# Editing a minibinder against UPF0102 protein J4N83_03035

The target is UPF0102 protein J4N83_03035, from Chloroflexota bacterium.

Target sequence: MTRSRKSLGAFGESYAVALLTRSGYRVLSRNVRLTSGEIDIVARDGETLVFVEVRTRQSDRFGSPEESVTRAKAQRLIDLGHEYVQAHDVTSEEWRIDVVALEVDRKGNVTRADLIKSAVG

Starting binder: DEFERLFRQAREAARRRGLDPDAPLPFPDPRGNPPVPLSLRELYQLRTQDPDIRRWAAAALRAVIAQ

The predicted pose of the binder on its target:
Amino acid sequence: MTRSRKSLGAFGESYAVALLTRSGYRVLSRNVRLTSGEIDIVARDGETLVFVEVRTRQSDRFGSPEESVTRAKAQRLIDLGHEYVQAHDVTSEEWRIDVVALEVDRKGNVTRADLIKSAVG
Amino acid sequence: DEFERLFRQAREAARRRGLDPDAPLPFPDPRGNPPVPLSLRELYQLRTQDPDIRRWAAAALRAVIAQ
């Protein structure tokens, strides 16, 4: 059965948390709401603060989840990163933006998963 | 099956501690890292995924039970 758009995104985030953790990241929080939007996942990769955008699509659709983030979306993610570090008083810390790109089949199984470090910036 | 039993045991363990078993729970990462912000239901939904993810999710459930 095909997942709804909301259910697909929520599942994608939970899979991404598992993937990031297995990849050595320390996941700190999810769905961090800020004035200018929402950060899907906030994590640490060693000492580096990482904001992770999760992109999920069903495998029977056009396009690829690793297709480049548009320039407008990239700028919004950068703005969110700046807002986060200001709000949490960590402006002196090294940070970056990663993308987790997922492809999910009709049965709900992840068939492709890519962690793209420094995907924005 | 084993994953189903782990899920039920983890929910009972969370409930005994007064936690909402349907909310993201503070529980230890199976590898000793800080708690992973996933609910028990989210961990259960990973049971059908690739073996590495399934194994990780099962370990997380066991960590909740052990608390």

Every structure and binding outcome here is computed rather than measured.

## Trial 1

Q: The binder's loop residue Pro37 rests against target Val27 and Arg30, with a backbone hydrogen bond to Arg30. Would Pro37Glu make a stronger or weaker candidate for binding?

A: Much weaker, the prediction suggests. No reliable bound pose emerges. Proline's rigid ring may shape the loop for these contacts in a way that flexible, charged glutamate cannot.

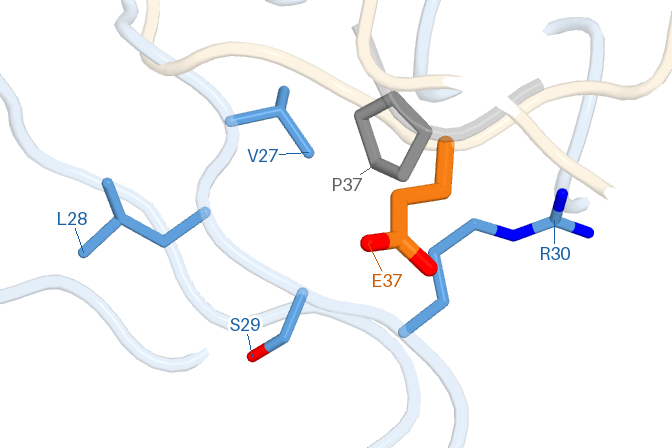
Pro37Glu overlaid on the incumbent's pose near target Val27 and Arg30, with the old side chain gray, the new one orange and target residues blue. Only one of the repeated predictions is pictured each time, with dashes for its possible hydrogen bonds; only those that persist from model to model count as bonds in the text.

## Trial 2

Q: Leu46, in binder helix 2, touches target Phe11 and Tyr15. Does Leu46Pro bring stronger predicted binding than the incumbent's?

A: No, predicted binding weakens sharply, and the binder's placement becomes uncertain. Proline probably disturbs the helix while giving up leucine's hydrophobic reach.

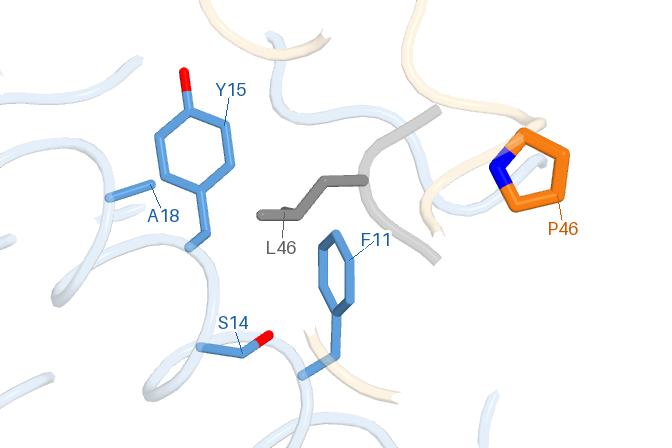
Leu46Pro on the incumbent's pose, near target Phe11 and Tyr15.

## Trial 3

Q: The binder's loop residue Leu38 meets target Ser14 and Val17, while its Leu46 meets Phe11 and Tyr15. Would I regret ordering Leu38Asn + Leu46Ile?

A: Probably; modelled binding gets far worse, with no dependable pose. Asparagine may be too polar beside Val17, and isoleucine's branching may fit poorly, but their effects cannot be separated.

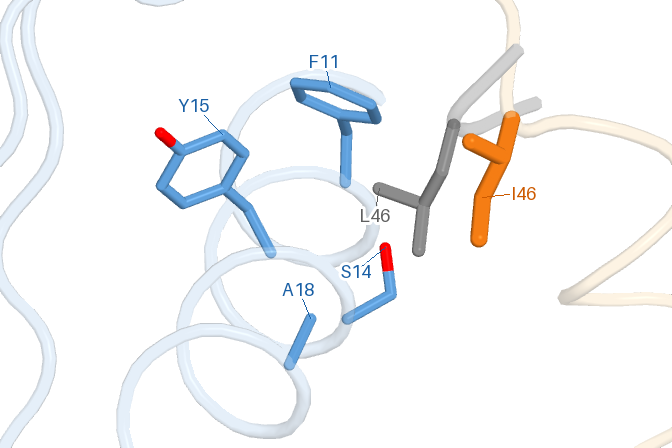
Leu46Ile on the incumbent's pose, near target Phe11 and Tyr15.

## Trial 4

Q: Glu42, in binder helix 2, touches target Ser14 and forms a salt bridge with Arg30. Does Glu42Gln improve predicted affinity?

A: No, predicted affinity drops steeply. Gln42 hydrogen-bonds to Ser14, but the salt bridge is gone. Binder Leu46 also loses target Phe11, and binder Gln49 loses its hydrogen bond to target Asn109. Since the side chain's size hardly changes, charge is the likely cause.

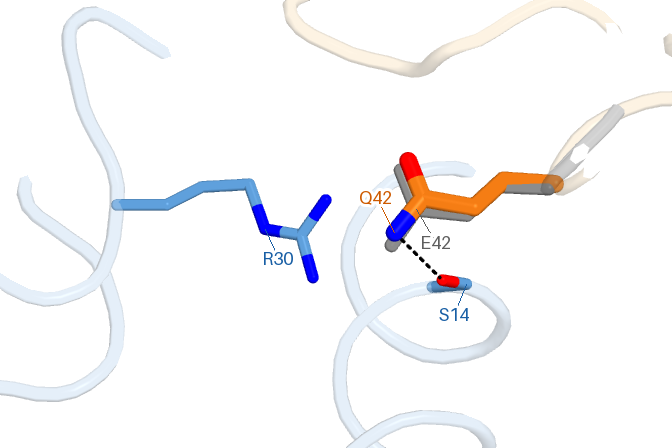
Glu42Gln beside target Ser14 and Arg30.

## Trial 5

Q: Asp29, in a binder loop, has no consistent contact with the target. Would Asp29Tyr be preferred over the incumbent?

A: No, the incumbent is expected to bind better. Tyr29 finds no lasting contact either, and binder Trp56 loses its packing against target Arg22. The effect may be indirect; the contacts do not show how it arises.

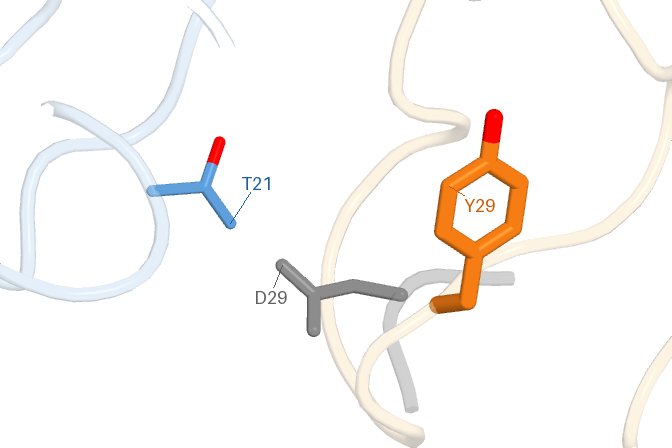
Asp29Tyr shown with target Thr21.

## Trial 6

Q: Binder Leu38 lies against target Ser14 and Val17, and binder Leu46 against Phe11 and Tyr15. Would Leu38Tyr + Leu46Lys make a stronger or weaker candidate?

A: Far weaker in the prediction, which yields no convincing complex. Tyrosine could crowd its site, and lysine puts a charge into a hydrophobic contact. Either or both may be responsible.

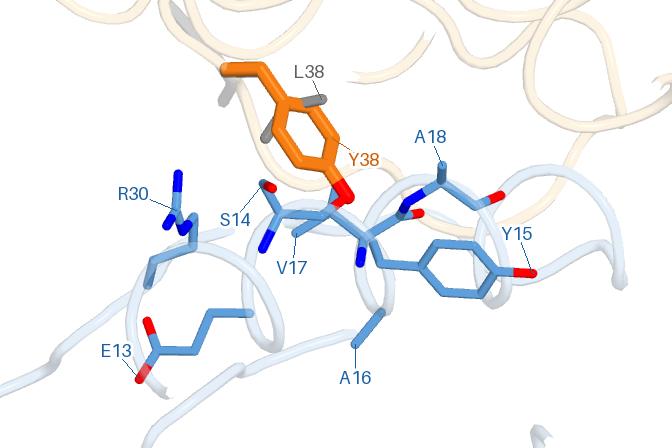
Leu38Tyr on the incumbent's pose, near target Ser14, Val17 and Arg30.

## Trial 7

Q: The binder's loop residue Pro34 touches target Arg26. Its Asp52, in helix 3, lies against target Arg22 and forms a salt bridge with it. Does Pro34Asp + Asp52Ala strengthen predicted binding?

A: Yes, stronger binding is predicted, and both edits enter the incumbent. Asp34 keeps the Arg26 contact and adds a salt bridge. Ala52 only grazes Arg22, and binder Leu46 loses target Phe11. The new charge pair may outweigh the lost one, but neither edit is tested alone.

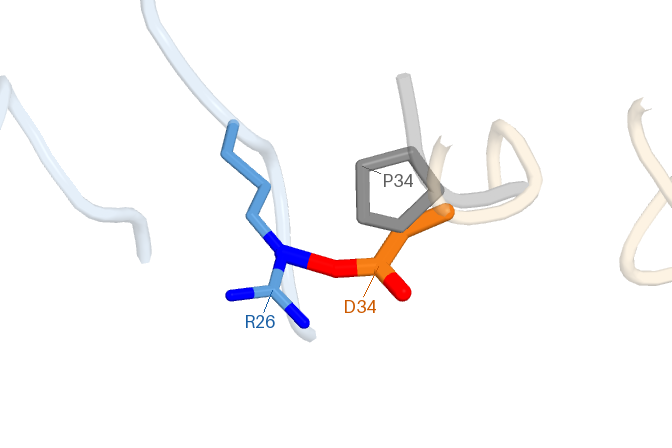
Pro34Asp beside target Arg26.

## Trial 8

Q: Binder Leu46 now rests only against target Tyr15. Is Leu46Tyr something I'd regret ordering?

A: Probably; computed binding is much worse, and no clear pose is found. Despite the aromatic neighbour, the site may lack room for a rigid ring with a polar tip.

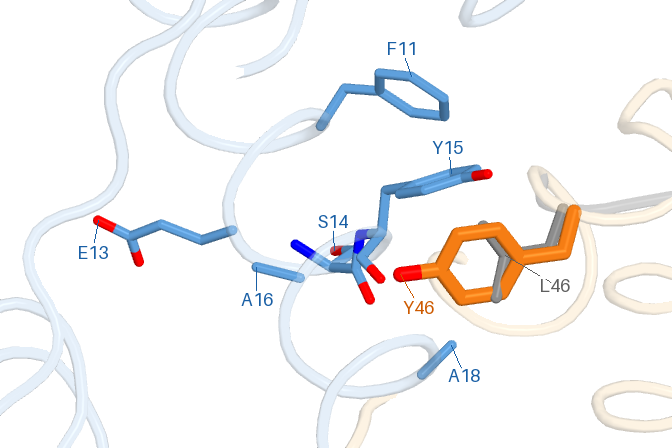
Leu46Tyr on the incumbent's pose, near target Phe11 and Tyr15.

## Trial 9

Q: Ile53, in binder helix 3, sits against target Tyr15 and Ala18. Does Ile53Trp improve the expected affinity?

A: No, expected affinity falls greatly, and the binder cannot be placed with confidence. Tryptophan is probably too bulky where the two helices meet.

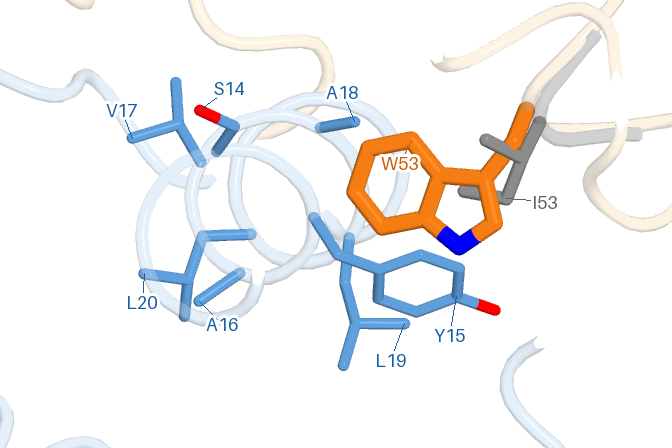
Ile53Trp on the incumbent's pose, near target Tyr15, Ala18 and Leu19.

## Trial 10

Q: Binder Asp34 forms a salt bridge with target Arg26, and binder Leu46 touches target Tyr15. Would Asp34Pro + Leu46Asp be preferred for engaging the target?

A: No, the incumbent is predicted to bind far better. The variant has no trustworthy pose. Because the starting design docks with Pro34, suspicion falls mainly on the charge replacing Leu46, though this pair does not isolate it.

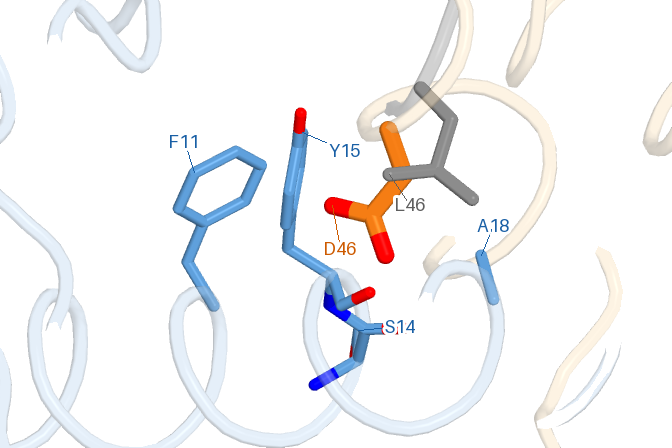
Leu46Asp on the incumbent's pose, near target Phe11 and Tyr15.

## Trial 11

Q: The binder's loop residue Asp50 hydrogen-bonds to target Tyr15, and its Ile53 touches Tyr15 and Ala18. Would Asp50Trp + Ile53Tyr be a stronger or weaker candidate?

A: Much weaker, as modelled, with no settled binding arrangement. Losing aspartate's hydrogen bond and crowding Tyr15 with large rings are both plausible causes.

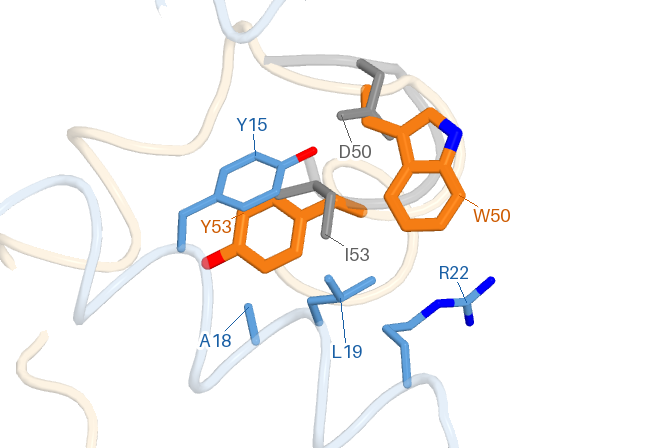
Asp50Trp + Ile53Tyr near target Tyr15, Ala18, Leu19 and Arg22.

## Trial 12

Q: Trp56, in binder helix 3, covers target Ala18, Thr21 and Arg22. Does Trp56Ile bring stronger predicted binding than the incumbent's?

A: Yes, predicted binding strengthens, and the edit is carried forward. Ile56 keeps the same partners. Elsewhere, binder Pro37 gains contact with target Val17, binder Ala52 with target Arg22, and binder Ile53 with target Leu19. A smaller hydrophobic side chain seems to let the binder settle closer.

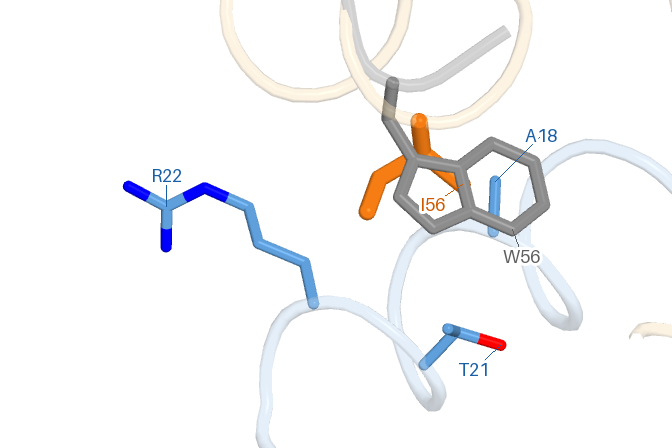
Trp56Ile beside target Ala18, Thr21 and Arg22.

## Trial 13

Q: In the new incumbent, Leu46 still touches target Tyr15. Would I regret ordering Leu46Phe?

A: Probably; predicted binding is far poorer, and the pose is unresolved. Phenylalanine is hydrophobic and lacks tyrosine's hydroxyl, so the site appears to depend on leucine's shape as well as its nonpolar character.

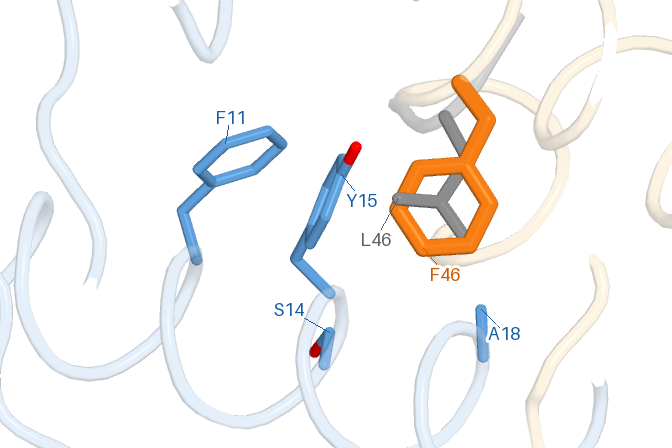
Leu46Phe near target Phe11 and Tyr15.

## Trial 14

Q: The binder's loop residue Arg31 makes no persistent target contact, while its Leu38 touches target Ser14 and Val17. Does Arg31Glu + Leu38Val improve computed affinity?

A: No, computed affinity drops sharply. Glu31 likewise has no regular partner. Val38 keeps Val17 but loses Ser14, and binder Pro37 loses Val17. Valine may be too short, although the charge reversal could also contribute.

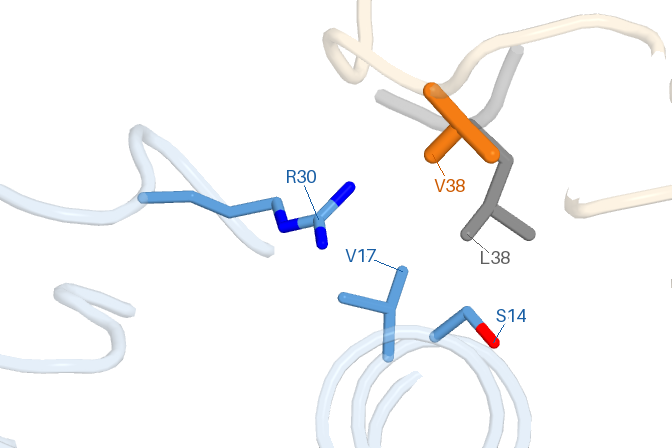
Leu38Val near target Ser14, Val17 and Arg30.

## Trial 15

Q: Binder Pro37 touches target Val17 and Val27 and has a backbone hydrogen bond to Arg30. The binder's loop residue Gln49 lies against target Phe11 and Tyr15, hydrogen-bonding to Asn109 and the backbone of Gly108 and Val110. Would Pro37Met + Gln49Leu be preferred over the incumbent?

A: No, the incumbent's modelled binding is far better, and the variant finds no credible pose. Leucine cannot make glutamine's side-chain hydrogen bonds, and methionine may loosen the loop. Each edit's share is unknown.

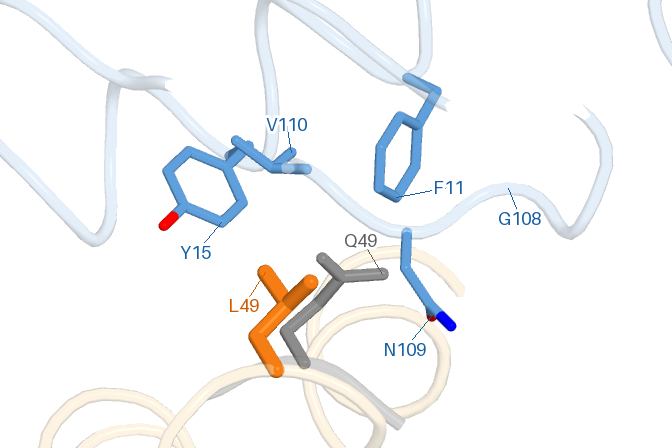
Gln49Leu on the incumbent's pose, near target Phe11, Tyr15, Gly108, Asn109 and Val110.

## Trial 16

Q: Binder Glu42 still touches target Ser14 and pairs with Arg30. Would Glu42Pro make a stronger or weaker candidate?

A: Far weaker, by prediction, with no well-defined complex. Like glutamine, proline removes the charge that Arg30 appears to favor, and it may also distort helix 2.

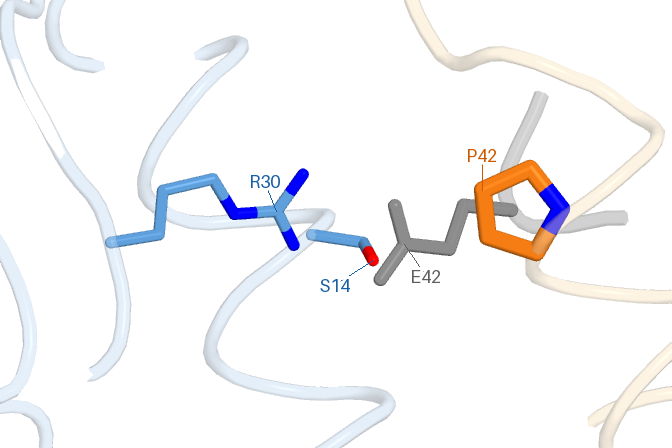
Glu42Pro near target Ser14 and Arg30.

## What this target wants from a binder

The best design carries Pro34Asp + Asp52Ala + Trp56Ile. It has a confidently modelled interface and is predicted to bind far better than the starting design.

Final sequence: DEFERLFRQAREAARRRGLDPDAPLPFPDPRGNDPVPLSLRELYQLRTQDPAIRRIAAAALRAVIAQ

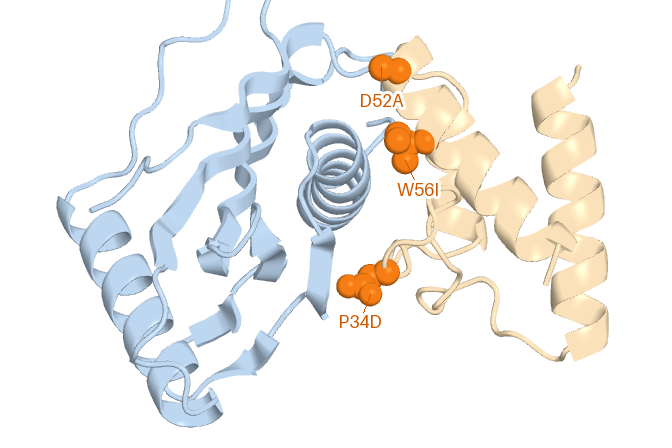
The final complex, with the target pale blue, the binder pale orange and the side chains changed by Pro34Asp + Asp52Ala + Trp56Ile as orange spheres.

Along the target helix spanning Phe11 to Arg22, the predictions favor medium-sized aliphatic side chains: binder Leu38, Leu46, Ile53 and Ile56. Binder Val36 and Ala52 add packing against target Thr21 and Arg22, respectively.

Around that core, they favor binder Pro37 and a negative Glu42, both engaging target Arg30. The best design also keeps a polar loop, with its Thr48 and Gln49 bonding to the target loop around Asn109, and its Asp50 to target Tyr15. Binder Asp34 and Ala52 are supported only as a pair, and the salt bridge to target Arg26 is not among the final model's contacts.

The predictions argue against aromatic rings at binder positions 46, 53 and 56, proline at 42 or 46, and removing Glu42's charge. Every variant that replaces Leu38, Gln49 or Asp50 also fares much worse, though always alongside another edit.